The target is a bacterial DUF4406 domain-containing protein: MRIYVAGPMTGFPNLNFPAFHEAARRLRAAGHEVVNPAEINADPSTGWVECMRADIRELVTCDAIHLLPGWERSRGATLEVHIAKTLGFEVTTHEEVTA

The starting binder is an antibody Fv, with a heavy and a light variable domain: VH: QVQLQESGAELVRPGASVKLSCKASGYTDTDDYMNWVKQRPGQGLEWIGNIYTFLGITNYNQKFKDKATLTVDKSSNTAYIQLSSPTSEDSAVYYCTRFYDEIEYWGQGTTLTVSA VL: DIQLTQSPALMSASPGEKVTMTCSASSSVEVVYWYQQKPRSSPKPWIYLTKNLASGVPARFSGSGSGTSYSLTISSMEAEDAATYYCQQELDSTFTFGGGTKLELK

The predicted pose of the binder on its target:
């Protein structure tokens, strides 16, 4: 599947990039194609709206959304989850996916 | 700086509907969940529910689904909780709380007293 | 609905003592959050994502756990730590609070 990774960034140490990269690594190792926002928006000087536009363009090409812990606290991730659920995406979390 | 300003203390009679407000300021946006939490004197915290301000989507604790109604006025960046048919069990401090840039913000709380 | 059970409901500790309190979930919640509350004040975010200290929280505090079992530990009690502590979960944007642990200075 083509999987979008969603989670909190702004208020977290290192913008939470290590968690995004680890999830992407694990999902790719399982044979999935992964859209990782930490790879899309690598330049920290890019504004929030510009980042969200780039992220949403990629999100709408995906089949599933993978949720990092704490996504509920991120306005970007919560918006992405509402879009994904409306578009019928499969929704997974790190505790549910690898059984 | 982000602030959640709640309405002032209320004293109401049993059965008189009441509506409490939570006005957000210090940011230009946005669409995220606003949560409401109840705390009776000397007791713990109870989550009442939340509302996603962009779409008006609500989630309620089943305990409160027939008691509380959550609404939002996006033009004033104000969330509301309306309590139907208040009783002495509804006497409590009511907090609003939300996240902005993954930082958690709490209002100062509104004390509601339902007098017998 | 997920239930969070905190133990003990009430405890006391002398300055310098190690304090541990627990939070048990009725089903797996991935992470929990902790709040400190003193009388006549709103709850303050204390620990997020199970183990990360909120800004301004002293390093003597720590959190641990996974699945259904979580704990908050104070390595060395100080007088200012006397408060009520709540655990909370917010899986899928639906919140549950534990009943609280009231920690008193002995």
């Amino acid at each position: 599947m083509r999987i979008y990774v969603a989670g909190p960034m702004t208020g977290f140490p290192n913008l939470n990039f290590p968690a995004f990269h680890e999830a992407a690594r694990r999902l790719r190792a399982a044979g999935h194609e992964v859209v990782n926002p930490a790879e899309i928006n690598a330049d920290p000087s890019t504004g929030w709206v510009e980042c969200m536009r780039a992220d949403i363009r990629e999100l709408v090409t995906c089949d599933a959304i993978h949720l990092l812990p704490g996504w509920e606290r991120s306005r970007g991730a919560t918006l992405e989850v509402h879009i994904a659920k409306t578009l019928g995406f499969e929704v997974t979390t790190h505790e549910e996916v690898t059984a | 700086q982000v602030q959640l300003q709640e309405s002032g203390a209320e004293l109401v009679r049993p059965g008189a509907s009441v509506k409490l407000s939570c006005k957000a300021s210090g940011y230009t946006d946005t669409d995220d969940y606003m949560n409401w939490v109840k705390q009776r004197p000397g007791q713990g915290l109870e989550w009442i529910g939340n509302i996603y301000t962009f779409l008006g989507i609500t989630n309620y604790n089943q305990k409160f689904k027939d008691k509380a109604t959550l609404t939002v006025d996006k033009s004033s960046n104000t969330a509301y909780i309306q309590l139907s048919s208040p009783t002495s069990e509804d006497s409590a401090v009511y907090y609003c709380t939300r996240f902005y840039d993954e930082i958690e913000y709490w209002g100062q709380g509104t004390t509601l007293t339902v007098s017998a | 609905d997920i239930q969070l059970t905190q133990s003990p409901a009430l405890m006391s500790a002398s300055p310098g003592e190690k304090v541990t309190m627990t939070c048990s979930a009725s089903s797996s919640v991935e992470v929990v959050y902790w709040y400190q509350q003193k009388p006549r004040s709103s709850p303050k975010p204390w620990i997020y994502l199970t183990k990360n200290l909120a800004s301004g929280v002293p390093a003597r505090f720590s959190g641990s756990g996974s699945g259904t079992s979580y704990s908050l530990t104070i390595s060395s009690m100080e007088a200012e730590d006397a408060a009520t502590y709540y655990c909370q979960q917010e899986l899928d944007s639906t919140f549950t609070f534990g009943g609280g642990t009231k920690l008193e200075l002995k």

The site is made of the target's loops at P8 to P13 and P69 to S74, the helix from R75 to H82, and a patch around T93. In the starting design, target R73 sits among aromatic and acidic side chains from both antibody chains. Heavy E102 reaches the first loop, heavy D29 pairs with target R75, and light E30 hydrogen-bonds to target T93.

Residues are numbered sequentially along each chain, and those marked heavy or light are the antibody's. Each round is compared with the parent, the best design so far. Every structure and binding outcome here is computed, and nothing has been measured.

The first round is light K51S, in CDR-L2, where the lysine has no steady contact with the target. The mutation is predicted to be neutral, and the parent stays. Serine makes no lasting contact either, so the length and charge of this side chain seem to matter little.

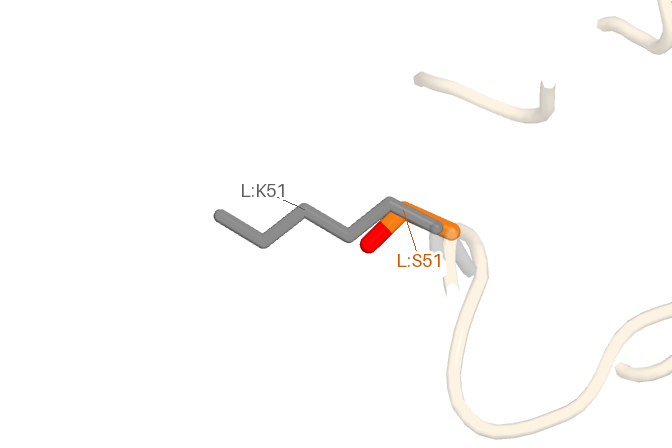
Light K51S has no target residue near enough to draw; in the close-ups, the old side chain is gray, the new one orange and the target blue. Throughout, dashed lines are the polar contacts of just the one model drawn; some don't hold up in repeat predictions, and the text doesn't count them.

Round two combines heavy F54Y with light E90D. The phenylalanine, in CDR-H2, has no consistent contact, while the CDR-L3 glutamate lies against target R73 and forms a salt bridge with it, close to the like charge of target E72. The pair scores far below the parent. No reliable binding pose emerges, and this round alone cannot separate the two mutations.

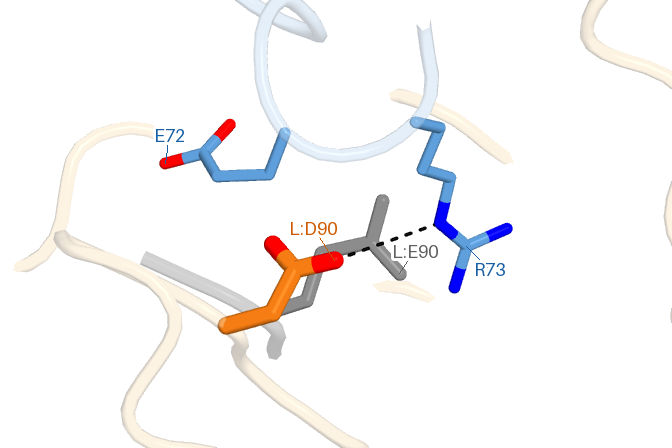
Light E90D is shown with target E72 and R73.

Next comes heavy F54Y alone, adding a hydroxyl to that unengaged ring. It is expected to hurt. The tyrosine also finds no steady partner, while elsewhere heavy Y33 loses its hydrogen bond to target H82 and light Q88 gains one to R73. The hydroxyl may nudge the pose, though the local contacts do not explain the loss.

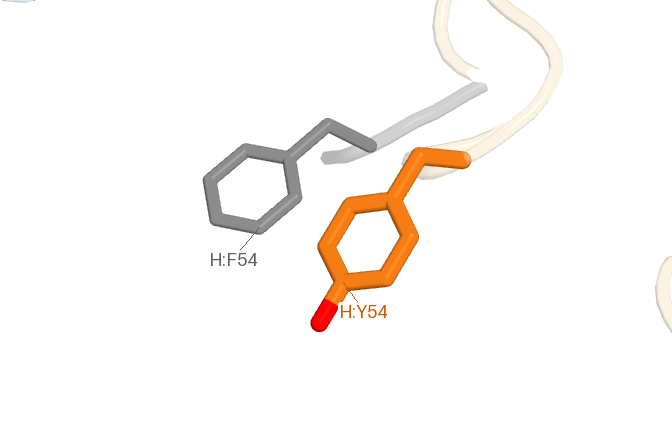
Heavy F54Y is shown, with no target residue close enough to appear.

Round four takes light E90D by itself, shortening the acid that pairs with target R73. The mutation is predicted to be strongly deleterious, and the complex has no dependable pose. Aspartate keeps the charge but is one carbon shorter, so in this parent it may struggle to reach the arginine.

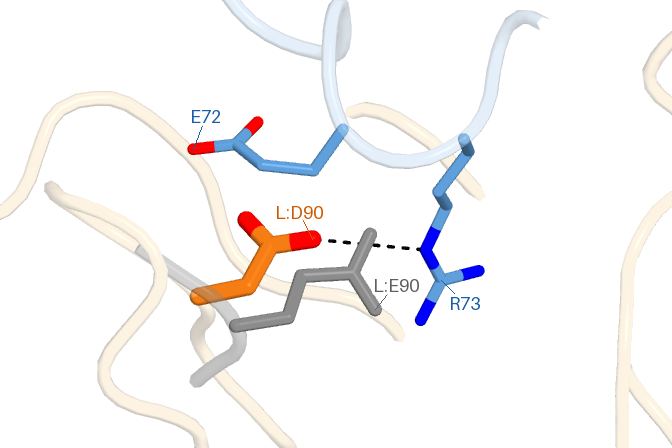
Light E90D appears beside target E72 and R73.

Heavy L55D replaces a CDR-H2 leucine that only grazes target H82. This design falls far below the parent in the predictions, with no convincing placement on the target. A carboxylate is costly to pull out of water, and this face of the helix may offer it too little in return.

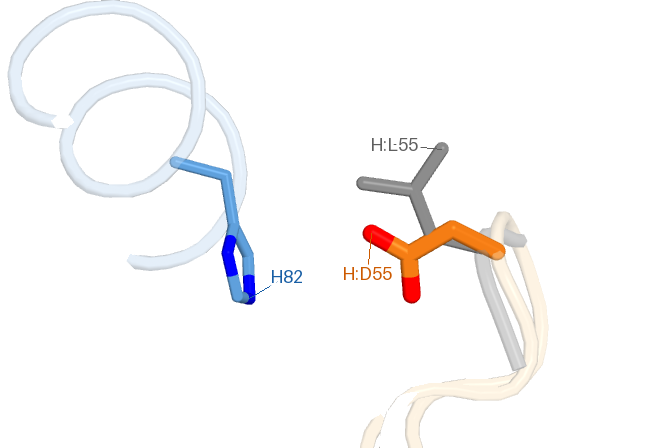
Heavy L55D is laid onto the parent's pose, next to target H82.

Round six pairs heavy Y33I with light E90D. The CDR-H1 tyrosine hydrogen-bonds to target H82, and the glutamate is again the one bridging to R73. Together they score above the parent, and both are carried forward.

Heavy I33 now rests against R73. Light D90 keeps the salt bridge and presses against E72, despite their shared charge. CDR-H2 also settles differently: heavy Y52 leaves H82 to lie on T78 and hydrogen-bond to the E72 backbone, and heavy F54 meets R75. Since light E90D fares so poorly alone, the isoleucine appears to change its setting, perhaps by allowing a fit in which the shorter acid can reach. Heavy Y33I is never tested alone, so whether the aspartate adds anything is unknown.

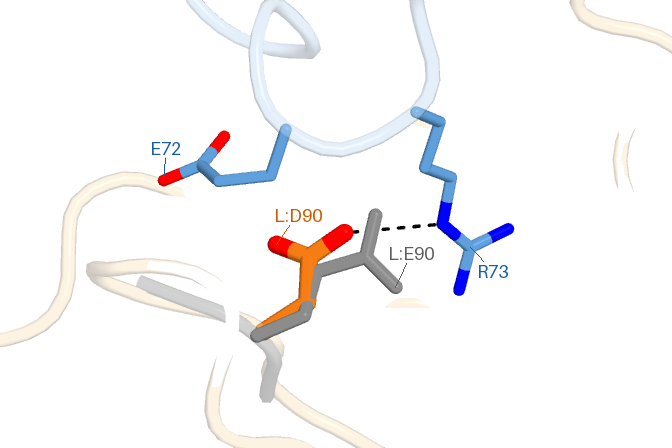
Light E90D is drawn with target E72 and R73.

In round seven, light S93L changes a CDR-L3 serine that just brushes target W71 and E72. It is expected to help, and the variant becomes the parent. Leucine sits against both residues, although light D92 loses its backbone hydrogen bond to E72. The likely gain is nonpolar contact with the tryptophan and the carbon stem of the glutamate, which serine is too small to cover.

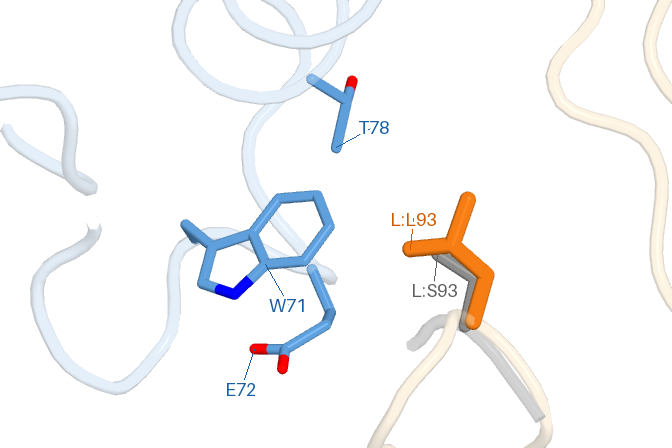
Light S93L is shown among target W71, E72 and T78.

Heavy Y52I and light L91V arrive together. The tyrosine holds the target's E72 backbone and lies on T78, while the leucine only skims E72. The combination is predicted to be highly deleterious. Valine skims E72 just as leucine did, but isoleucine makes no steady contact. Heavy D31, I33 and L55 also come away from target R75, R73 and L79, respectively. Losing the tyrosine's reach and hydroxyl is the likelier cause, though the pairing leaves that unproven.

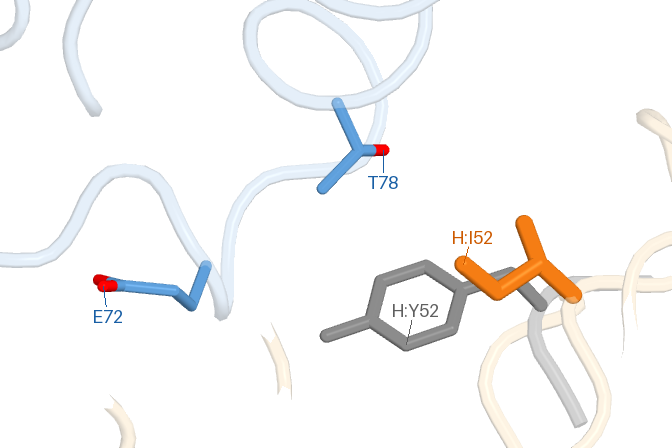
Heavy Y52I is seen with target E72 and T78.

Round nine is heavy F54R, at a ring that by now lies across target R75 and L79. It scores far below the parent and yields no trustworthy pose. Arginine would put a positive charge beside R75 and take a nonpolar partner from L79, and either could be costly.

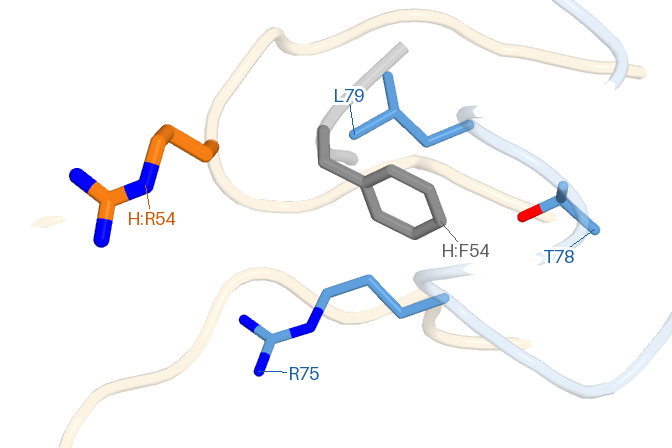
Heavy F54R is overlaid on the parent's pose, with target R75, T78 and L79.

Heavy Y52H puts a smaller ring in place of the tyrosine that spans target T78 and the E72 backbone. It is expected to hurt badly. Histidine hydrogen-bonds to T78 but not to that backbone. Heavy F54 slips off R75 and L79, and light F95 off R73. A new salt bridge from heavy D101 to R75 and the restored backbone bond from light D92 to E72 do not compensate. As the isoleucine variant also suggests, tyrosine's length may hold the surrounding contacts in register.

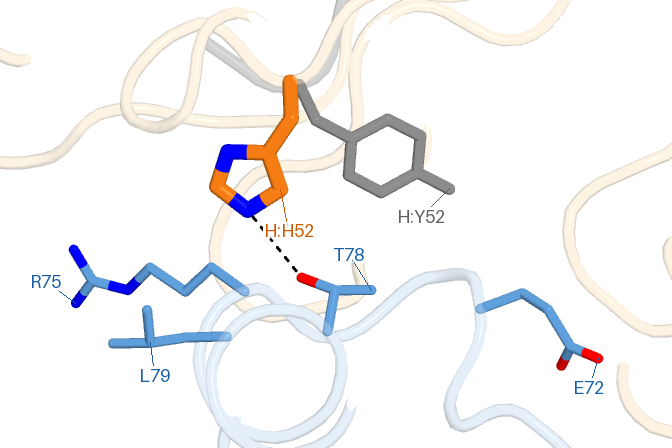
Heavy Y52H is shown with target E72, R75, T78 and L79.

Round eleven makes heavy F99Y, in CDR-H3, and light Y33S, in CDR-L1. Both original rings lie against target R73. The predicted effect is severely deleterious, with no reliable pose. Aromatic faces suit arginine's flat, charged tip, and this variant removes one ring while adding a hydroxyl to the other. Either change could be responsible.

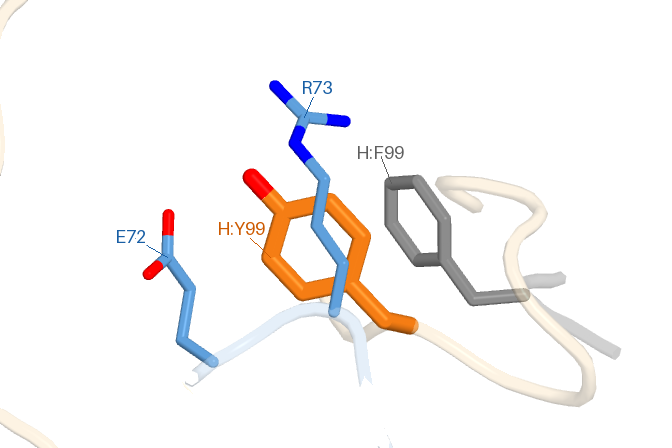
Heavy F99Y appears with target E72 and R73.

Next are heavy D31Y and light E30L. The aspartate rests on target R75, and the glutamate hydrogen-bonds to T93 while lying along T93, H94 and E95. The design scores well below the parent, a large drop, and the prediction cannot settle on a pose. Leucine cannot make that hydrogen bond, and tyrosine puts bulk where an acid sat near an arginine, but their separate costs are unknown.

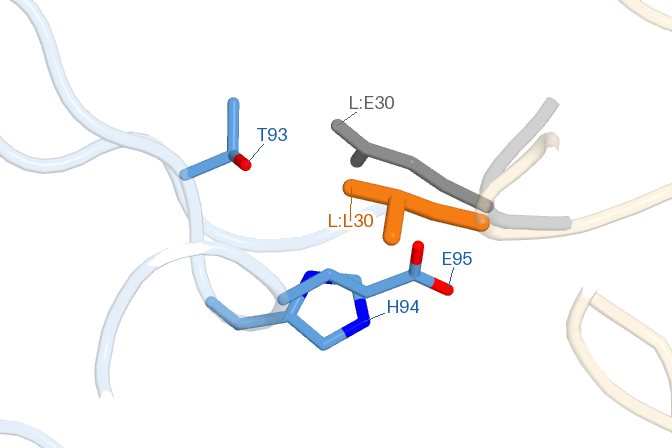
Light E30L is placed on the parent's pose, beside target T93, H94 and E95.

Light L91D puts an acid at the CDR-L3 leucine that skims target E72. It is predicted to be neutral, so the parent is kept. The aspartate sits near the like charge of E72 with no evident penalty, perhaps because the position stays open to water.

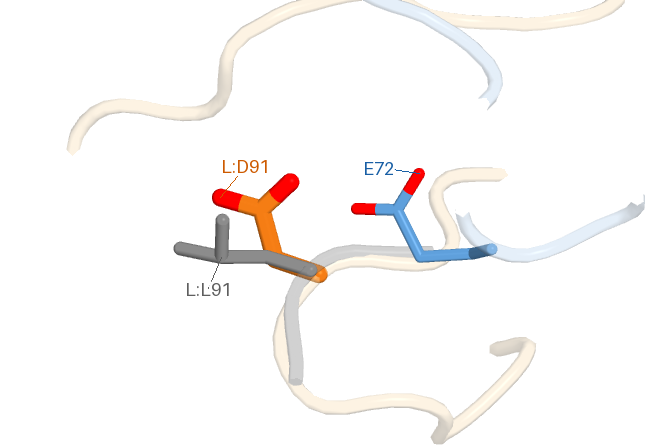
Light L91D is drawn next to target E72.

Round fourteen, light L91K, gives the same leucine on the fringe of E72 the opposite charge. This is predicted to be beneficial, and it makes the new parent. Lysine has only a glancing contact with E72 and forms no salt bridge, so the contacts do not explain the gain. It might ease the crowding of acids nearby, though the neutral aspartate result argues against a simple charge rule.

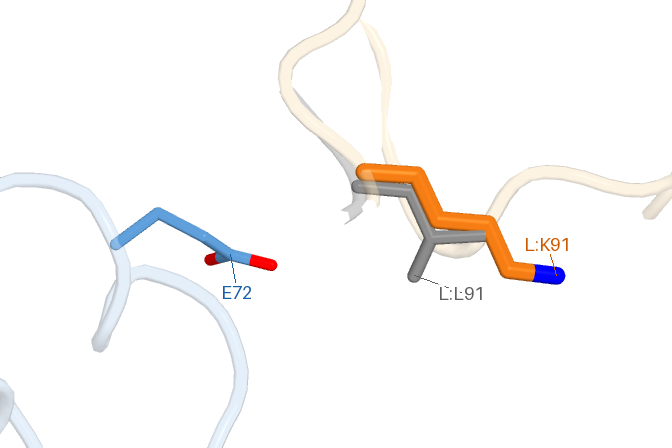
Light L91K is shown beside target E72.

Round fifteen combines heavy F54W with light E30S. The phenylalanine covers target R75, T78 and L79, and the glutamate lies along T93 to E95, hydrogen-bonded to T93 and near the like charge of E72. The pair is expected to hurt. Tryptophan keeps only R75, and serine hardly reaches H94. Heavy E102 also loses its bond to the M9 backbone, and light Y48 leaves F12. Both mutated positions give up contact, so either may contribute.

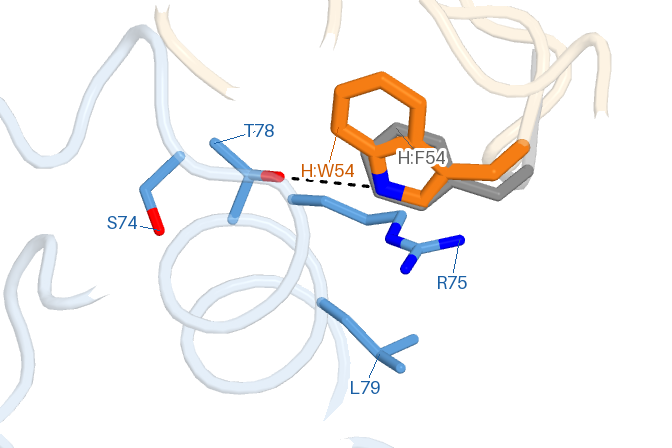
Heavy F54W is seen with target S74, R75, T78 and L79.

The best design overall is the one from round fourteen, carrying heavy Y33I and light E90D, L91K and S93L: VH: QVQLQESGAELVRPGASVKLSCKASGYTDTDDIMNWVKQRPGQGLEWIGNIYTFLGITNYNQKFKDKATLTVDKSSNTAYIQLSSPTSEDSAVYYCTRFYDEIEYWGQGTTLTVSA VL: DIQLTQSPALMSASPGEKVTMTCSASSSVEVVYWYQQKPRSSPKPWIYLTKNLASGVPARFSGSGSGTSYSLTISSMEAEDAATYYCQQDKDLTFTFGGGTKLELK

It scores far above the starting design, and its interface is predicted with confidence.

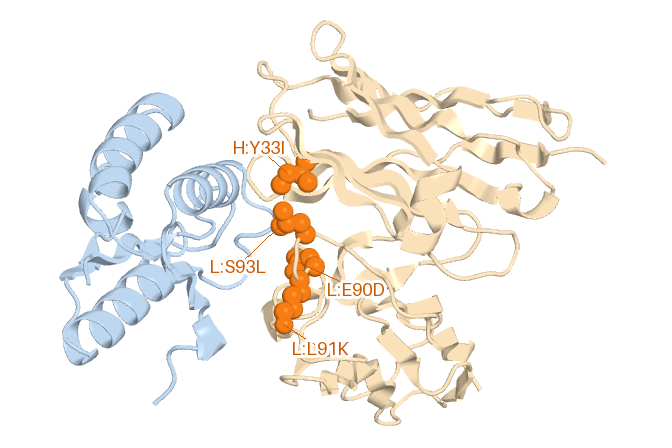
The final complex has the target in pale blue, the binder in pale orange and the side chains that differ from the start as orange spheres.

For this target, the predictions favor a binder that encloses R73. Heavy I33 and F99 and light Y33 and F95 pack around it, heavy E104 and light D90 supply salt bridges, and light Y35 and Q88 add hydrogen bonds. The shorter acid at light 90 is favored only in company with heavy I33.

Along the helix, the models prefer tyrosine at heavy 52 to reach the E72 backbone, phenylalanine at heavy 54 and leucine at heavy 55, with heavy D29 and D31 beside R75. Target W71 suits a leucine at light 93, and lysine does best of the residues tried at light 91. The best design also keeps light E30 on T93, and heavy E102 with light Y48 and L49 around F12, though none of these is tested alone.

The predictions argue against shortening heavy Y52, putting arginine at heavy 54 or aspartate at heavy 55, and disturbing the rings around R73 together.